# Editing a nanobody against a scallop cupin protein

The target is a cupin type-2 domain-containing protein from the scallop Mizuhopecten yessoensis; the sequence here may be just one domain. The site is a strand and the loop after it, rich in aromatic side chains and prolines.

Target sequence: MSISRELKVEKWDEEVDGRLCEQSMERKLKLKGYSFTRYEFPPGMVFPDHSHNWTKKDSIVTGRFQFCMYGQTVTLEPGDMIDVPKKEVHNAAVKGSTPVVFYDATRT

Starting nanobody: QVQLVESGGGLVQAGGSLRLSCAASGFTFPIKFTAWYRQAPGKEREWVAAIEVGNGNTKYADSVKGRFTISRDNAKNTVYLQMNSLKPEDTAVYYCYVYGRPTYWGQGTQVTVSA

Computed backbone of the complex, before any changes:
């Protein structure tokens, strides 16, 4: 598998996924075979550069979540998901005044 | 029971220094990120600084960059905020915040900087 050096953001599709809420996000993650943890991040929270020894999927239900990896920046919007490959250095921040409801997901 | 205890606040003249501590106890999981927030009277709580506890990487709000330093002592489960060149604008209640499951806030410590 070749590694793409582009950020790959999956958008929420209400026709397929249903109305966006915490319950529908959790259902979609479960159907895709993920186990997950819910977090709520306060406005302004900044996550300095870090990495993980496992691949994970990050997704949000509320707020705006800036994500930086590969020297590229995207701001996730409600319903967005992004895959974070193992060992890839990234940073993040909560943007705006709305807390981010965040799902940290890994395959079981 | 999980506890976050901030200490080190007080009254100081402008130009002075204070060192805040955030001692964590009772956690059954590794702490990955710790942050300082502050809230001045009549204002919203704002982020000040963060540290990734394992690797020591830090970030600072522009308003404190160069004056404040966040650091850790992992043996003591304690995170510090060294505040130098304090200004009256730094007057606030300072809160420790730990990213975890669930997330945790301390009760805050008052910093007052007089002109």
């Amino acid at each position: 598998m070749s590694i793409s050096r582009e950020l790959k953001v999956e958008k929420w599709d209400e026709e397929v996924d249903g109305r966006l809420c915490e319950q529908s996000m959790e259902r979609k993650l479960k159907l895709k075979g993920y186990s997950f943890t819910r977090y709520e991040f306060p406005p302004g929270m900044v996550f300095p550069d870090h990495s993980h020894n496992w691949t994970k999927k990050d997704s949000i239900v509320t707020g705006r979540f800036q994500f930086c990896m590969y020297g590229q920046t995207v701001t996730l919007e409600p319903g967005d998901m992004i895959d974070v490959p193992k060992k890839e250095v990234h940073n993040a921040a909560v943007k705006g005044s709305t807390p981010v409801v965040f799902y940290d997901a890994t395959r079981t | 029971q999980v506890q976050l205890v901030e200490s080190g606040g007080g009254l100081v003249q402008a130009g002075g220094s204070l060192r805040l501590s955030c001692a964590a106890s009772g956690f059954t999981f590794p702490i990955k990120f710790t942050a300082w927030y502050r809230q001045a009277p009549g204002k919203e709580r704002e982020w000040v600084a963060a540290i990734e506890v394992g690797n020591g990487n830090t970030k600072y709000a522009d308003s404190v960059k160069g004056r404040f330093t966040i650091s850790r002592d992992n043996a003591k489960n304690t995170v510090y905020l060294q505040m130098n060149s304090l200004k009256p604008e730094d007057t606030a209640v300072y809160y420790c915040y730990v990213y975890g499951r669930p997330t945790y806030w301390g009760q805050g410590t008052q910093v007052t900087v007089s002109a």

On the target, the strand runs from Thr37 to Phe41 and the loop from Pro42 to His50. The nanobody meets them with its framework and its binding loops, CDR1, CDR2 and CDR3. Numbering is sequential along each chain and follows no antibody scheme.

The structures are computed rather than measured, so read every change in binding as a prediction. Each mutant is made from, and compared with, the working design, the best one so far. Edited residues always belong to the nanobody.

## Mutant 1: Leu51 and Met58

The first mutant puts leucine in place of Ile51 and methionine in place of Thr58. Both original CDR2 residues only graze the target's Pro48.

Predicted affinity falls sharply, and no reliable pose emerges. Such marginal contacts do not explain the loss, though the original β-branched side chains may help shape CDR2.

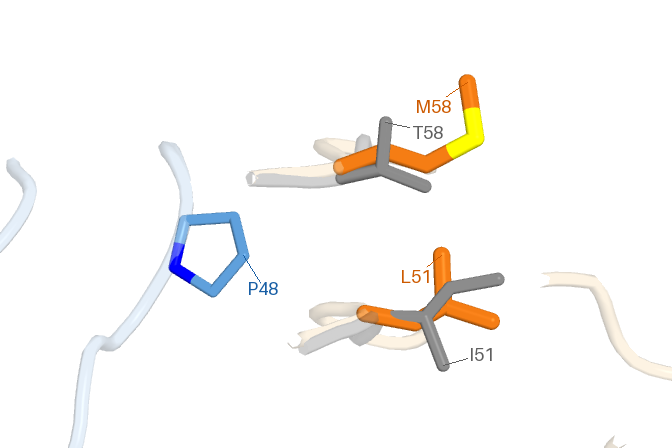
Leu51 and Met58 overlaid on the earlier pose near target Pro48, with old side chains gray, new ones orange and target residues blue. Each close-up shows one of several predicted models, with close polar atoms joined by dashes; the description keeps to bonds found in a majority of the models.

## Mutant 2: Lys35 and Ser59

Lysine goes in place of Ala35, a CDR1 residue resting against the target's Met45, and serine in place of Lys59, which lies along the target's Val46 and Pro48 from CDR2.

The pair is predicted to weaken binding greatly, leaving the complex uncertain. A long, charged lysine may fit poorly beside methionine, while serine may be too short to cover valine and proline.

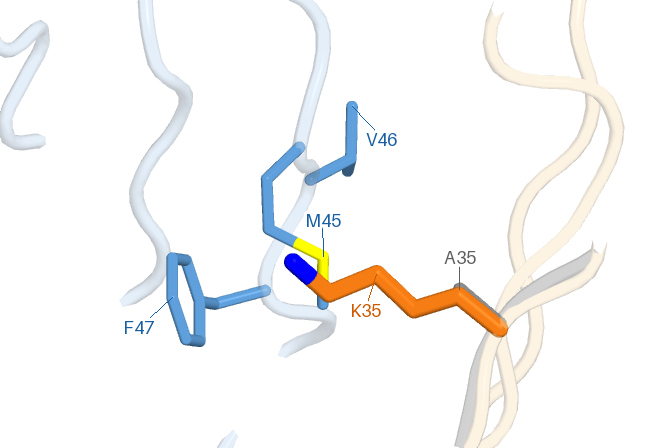
Lys35 laid onto the earlier pose beside target Met45, Val46 and Phe47.

## Mutant 3: His97 and Arg99

In CDR3 come histidine in place of Tyr97 and arginine in place of Tyr99. Tyr97 covers the target's Pro42 and Met45; Tyr99 meets its Tyr39, Phe41 and Phe47.

The predicted effect is strongly negative, with no trustworthy placement of the nanobody. Both edits bring more polar groups to a largely hydrophobic surface, probably making it costlier to bury.

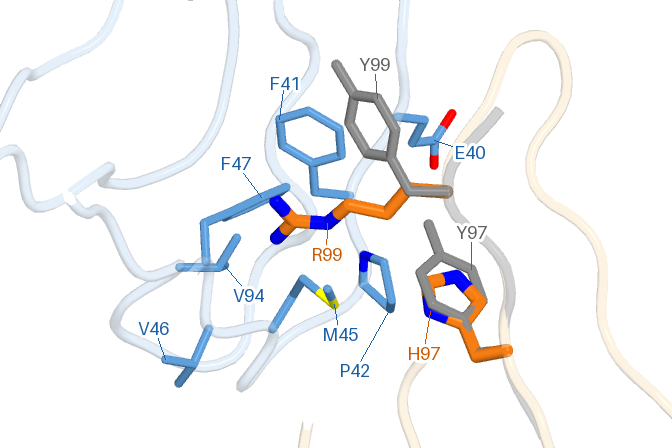
His97 and Arg99 superimposed on the earlier pose near target Phe41, Pro42, Met45 and Phe47.

## Mutant 4: Gln32 and Leu33

CDR1 receives glutamine in place of Lys32, which brushes the target's His52, and leucine in place of Phe33, which sits against its Phe47, Pro48 and His50.

Predicted affinity falls steeply, and the model settles on no clear pose. Losing a ring that faces other rings is a plausible cause, but the edits are not tested apart.

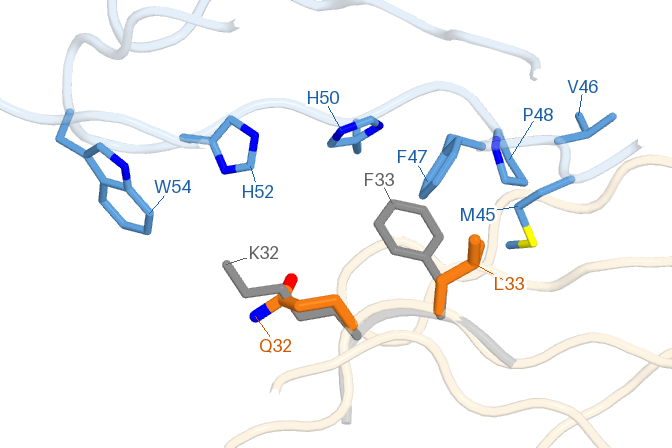
Gln32 and Leu33 overlaid on the earlier pose near target Phe47, Pro48, His50 and His52.

## Mutant 5: Asn50

The only edit is asparagine in place of Ala50, whose methyl group in CDR2 touches the target's Pro48.

This is predicted to weaken binding severely, and the pose becomes doubtful. Asparagine probably crowds the spot, and the proline ring offers its amide no hydrogen-bonding partner.

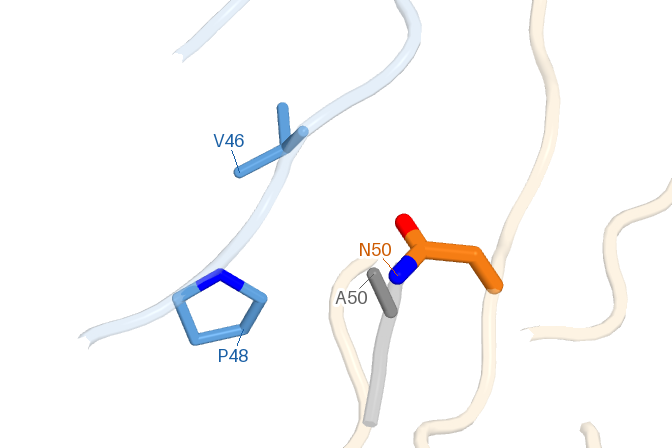
Asn50 beside target Val46 and Pro48.

## Mutant 6: Pro58 and Asn101

Here proline stands in place of Thr58, at the fringe of the target's Pro48, and asparagine in place of Arg101. That CDR3 arginine both packs against and hydrogen-bonds to the target's Thr37 and Tyr39.

The predicted effect is large and negative, without a dependable complex. Proline could distort the CDR2 backbone, while asparagine gives up arginine's reach and charge.

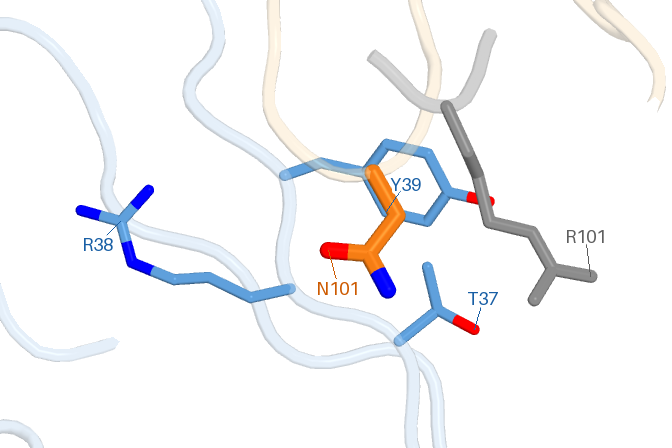
Asn101 near target Thr37, Arg38 and Tyr39.

## Mutant 7: Glu59 and Gln97

This mutant has glutamate in place of Lys59 and glutamine in place of Tyr97. The lysine covers the target's Val46 and Pro48, the tyrosine its Pro42 and Met45.

Predicted affinity falls, and the nanobody takes a different pose. Glu59 forms a salt bridge with the target's Arg107 but lies near its like-charged Asp83, while Gln97 hydrogen-bonds to the backbone of target Leu31. These polar contacts apparently do not repay the lost packing.

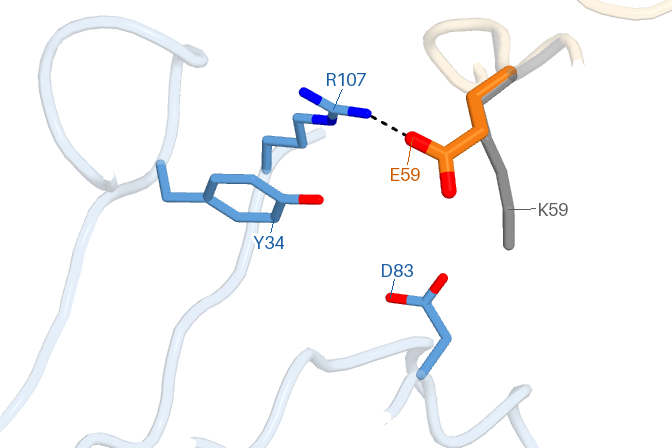
Glu59 near target Tyr34, Asp83 and Arg107, with the old nanobody laid onto the new pose.

## Mutant 8: Leu101

Leucine in place of Arg101 is tested alone, at the position that hydrogen-bonds to the target's Thr37 and Tyr39.

Predicted affinity falls a long way, and no convincing pose is found. The position seems to need length, polarity or charge that leucine lacks.

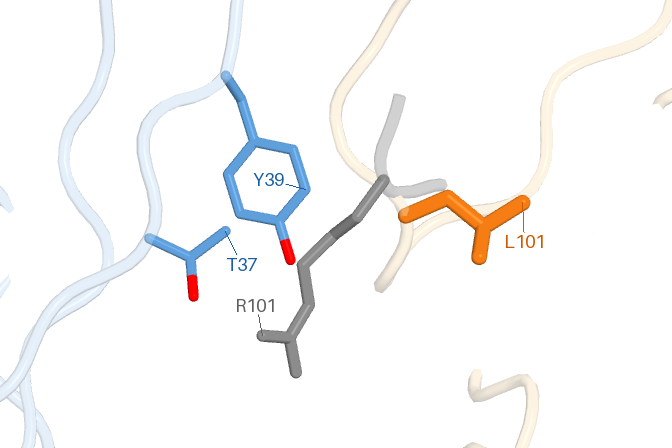
Leu101 with target Thr37 and Tyr39.

## Mutant 9: Tyr33

Tyrosine in place of Phe33 adds a hydroxyl to the ring that faces the target's Phe47, Pro48 and His50.

The edit is predicted to weaken binding greatly, and the nanobody's position is unresolved. In these surroundings the hydroxyl may lack room or a partner, though no contacts are available to confirm that.

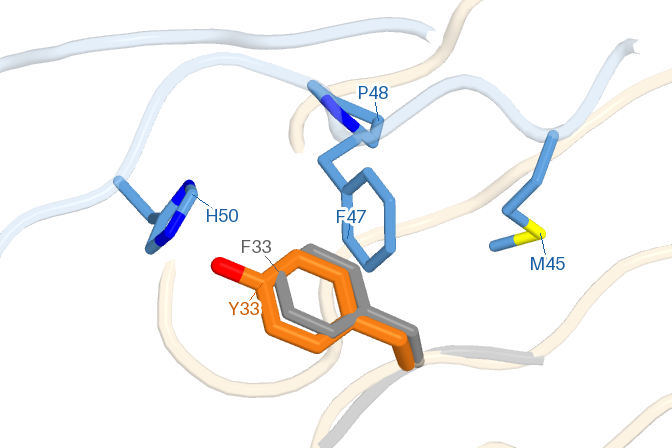
Tyr33 superimposed on the earlier pose among target Met45, Phe47, Pro48 and His50.

## Mutant 10: Ile33 and Met101

Isoleucine goes in place of Phe33, the ring against the target's Phe47, Pro48 and His50, and methionine in place of Arg101, the partner of its Thr37 and Tyr39.

The predicted effect is heavily negative, again without a credible pose. Losing either the flat ring or the charged tip could be responsible. The starting nanobody is still the working design.

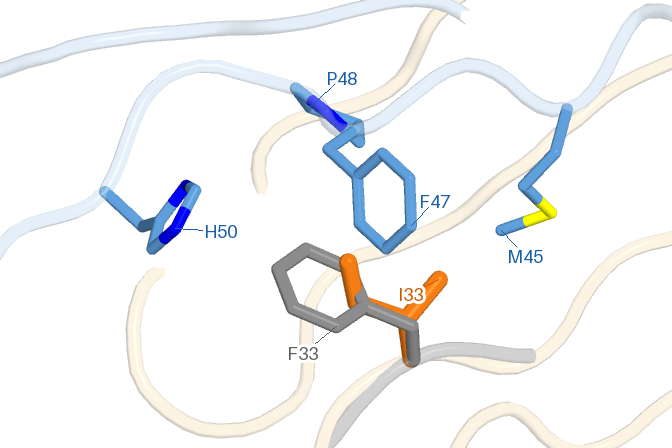
Ile33 overlaid on the earlier pose near target Met45, Phe47, Pro48 and His50.

## Mutant 11: Lys101

Next is lysine in place of Arg101, changing the group that hydrogen-bonds to the target's Thr37 and Tyr39.

Predicted affinity rises, and this mutant becomes the working design. Lys101 packs against Thr37 without those hydrogen bonds, so the contacts do not explain the gain. Comparison with leucine suggests that a long, positively charged side chain matters more than arginine's particular bonds.

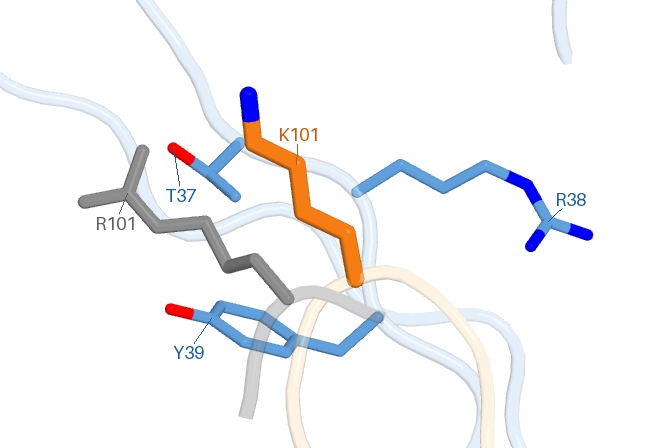
Lys101 beside target Thr37, Arg38 and Tyr39.

## Mutant 12: Leu99 and Ser103

CDR3 takes leucine in place of Tyr99 and serine in place of Thr103. In the working design, Tyr99 contacts the target's Phe41 and Phe47, and Thr103 hydrogen-bonds to the backbone of its Glu40.

Together they are predicted to strengthen binding, and both join Lys101 in the working design. Leu99 nestles against the target's Tyr39 and Phe41, while Ser103 only skims Glu40. A compact hydrophobe may fit better among these rings, but neither edit can be credited alone.

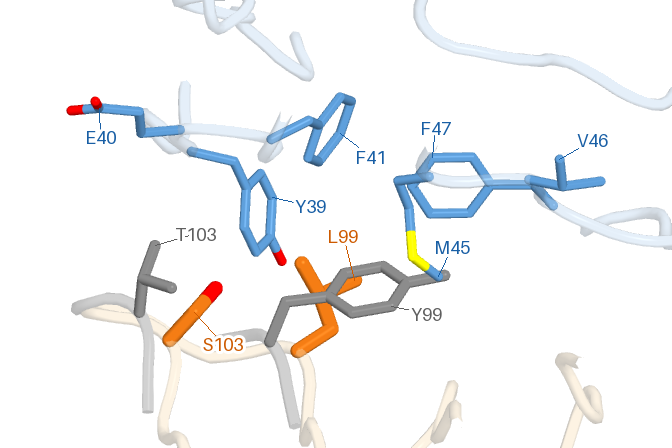
Leu99 and Ser103 near target Tyr39, Glu40, Phe41 and Phe47.

## Mutant 13: Leu33 and Tyr99

This mutant combines leucine in place of Phe33 with tyrosine in place of Leu99. Phe33 still faces the target's Phe47, Pro48 and His50, and Leu99 its Tyr39 and Phe41.

Predicted affinity falls drastically, with no secure pose. Earlier designs accommodate Tyr99, so suspicion rests more on Leu33, which also appears in mutant 4.

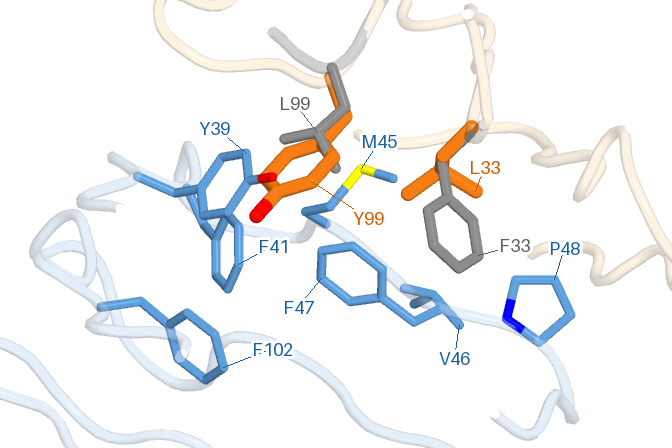
Leu33 and Tyr99 laid onto the earlier pose near target Tyr39, Phe41, Phe47 and Pro48.

## Mutant 14: Ile33 and Tyr57

Isoleucine in place of Phe33 changes the contact with the target's Phe47, Pro48 and His50. It comes with tyrosine in place of Asn57, a CDR2 residue hydrogen-bonded to the backbone of target Asp49.

The predicted effect is strongly negative. Ile33 meets the target's Met45 and Phe47 but misses Pro48 and His50, and Tyr57 leans on Asp49 without the hydrogen bond. The nanobody's Ala35 also loses Met45. A looser hold on the far end of the loop may be the cause.

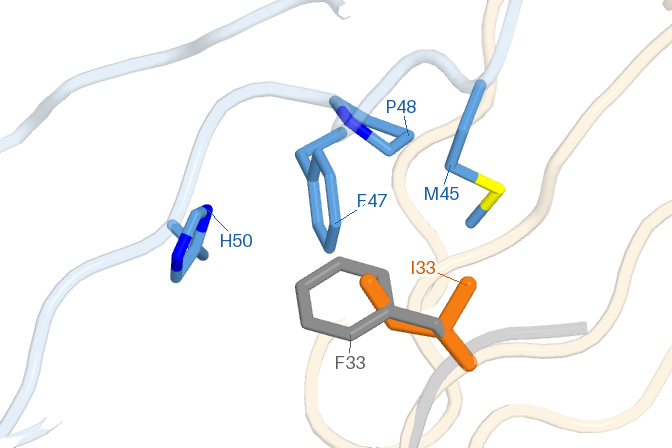
Ile33 among target Met45, Phe47, Pro48 and His50.

## Mutant 15: His33 and Phe100

The edits are histidine in place of Phe33, beside the target's Phe47, Pro48 and His50, and phenylalanine in place of Gly100, a CDR3 residue that scarcely reaches its Tyr39.

The combination is predicted to weaken binding. His33 contacts the target's Met45 and Phe47, while Phe100 gets no better hold on Tyr39. The nanobody's Glu52 gains target Pro48, but its Ala35 and Tyr37 lose their packing on Met45, and Tyr37 its hydrogen bond to the backbone of target Pro43. The added bulk seems to buy too little to offset these losses.

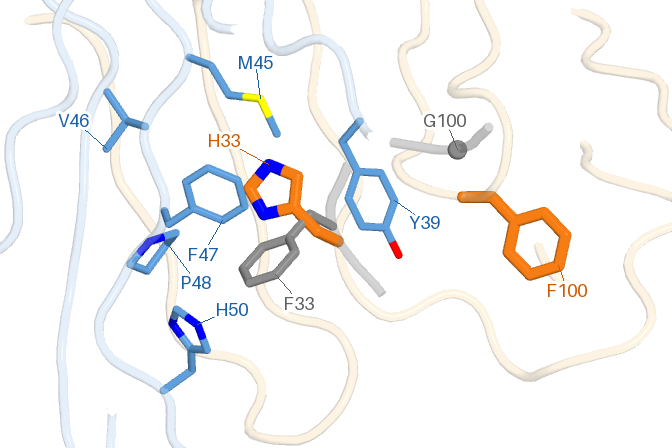
His33 and Phe100 near target Tyr39, Met45, Phe47, Pro48 and His50.

## Mutant 16: Tyr33 and Met52

Tyrosine in place of Phe33 is paired with methionine in place of Glu52. Phe33 touches the target's Phe47, Pro48 and His50; Glu52, in CDR2, also touches His50.

The predicted effect is positive, and the working design takes both edits. Tyr33 packs against the target's Met45, Val46 and Phe47 and hydrogen-bonds to the Val46 backbone, while Met52 covers Pro48 and His50. The nanobody's Trp47 and Leu99 pick up target Met45 as its Ala35 and Tyr37 let go, and its Ala50 leaves Pro48.

Tyrosine alone fares badly in mutant 9, so context matters. Met52 may take over phenylalanine's old contacts, freeing the ring to find a backbone partner, although the inherited CDR3 edits could also contribute.

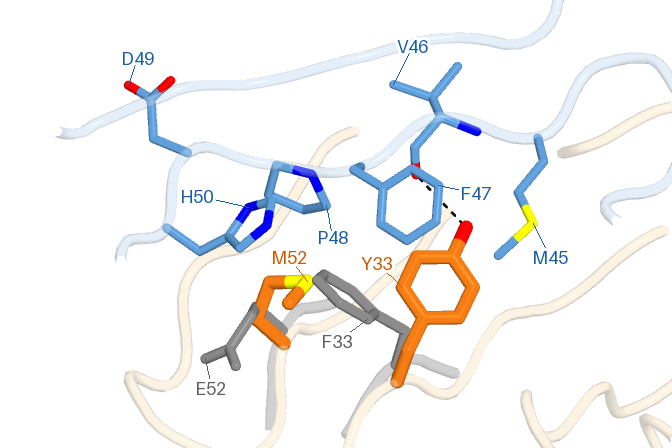
Tyr33 and Met52 along the target loop from Met45 to His50.

## Mutant 17: Trp33 and Ile57

Tryptophan goes in place of Tyr33, which lies along the target's Met45 to Phe47 and bonds to the Val46 backbone. Isoleucine goes in place of Asn57, the backbone partner of target Asp49.

Predicted affinity falls sharply, and the pose is no longer dependable. Tryptophan is bulkier and lacks the hydroxyl, and isoleucine's side chain cannot hydrogen-bond, so either may undo the fit.

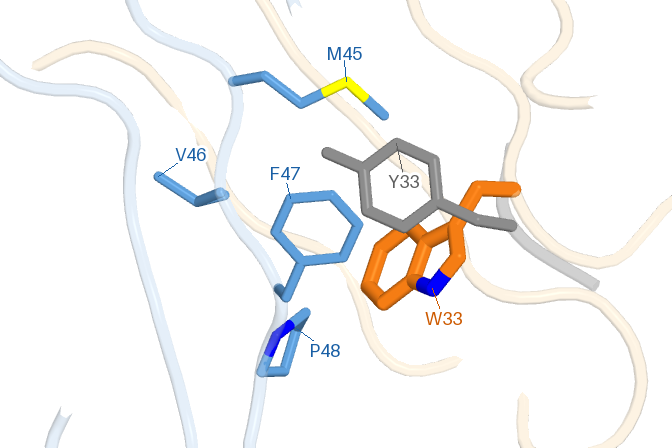
Trp33 beside target Met45, Val46, Phe47 and Pro48.

## The resulting design

Mutant 16 is the best overall, carrying Tyr33, Met52, Leu99, Lys101 and Ser103. Its modeled interface is confident, and its predicted affinity is far above that of the start.

Final sequence: QVQLVESGGGLVQAGGSLRLSCAASGFTFPIKYTAWYRQAPGKEREWVAAIMVGNGNTKYADSVKGRFTISRDNAKNTVYLQMNSLKPEDTAVYYCYVLGKPSYWGQGTQVTVSA

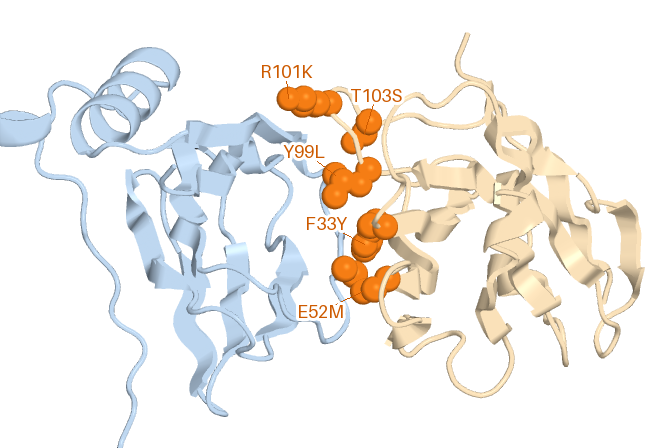
The final complex, with the target pale blue, the nanobody pale orange and the side chains that differ from the start as orange spheres.

## What this target wants

The predictions favor hydrophobic cover along the strand and loop. The nanobody's Leu99 meets the target's Tyr39, Phe41, Met45 and Phe47, while its Tyr97 and Trp105 cover Pro42. Its Trp47 lies along target Gly44 to Val46, and the long chain of its Lys59 along Val46 and Pro48.

At nanobody position 33, they favor phenylalanine, or tyrosine accompanied by Met52 and the CDR3 edits. They also favor polar groups in specific places: Asn55 and Asn57 bonding to the backbone of target Asp49, and a long, positive side chain at 101, preferably lysine, beside target Thr37.

The clearest edits to avoid are asparagine at 50, leucine at 101 and tyrosine alone at 33 in the starting design. Paired edits also argue, less directly, against aliphatic residues, histidine or tryptophan at 33, lysine at 35, more polar residues at 97 and 99, and replacing residues 57 to 59.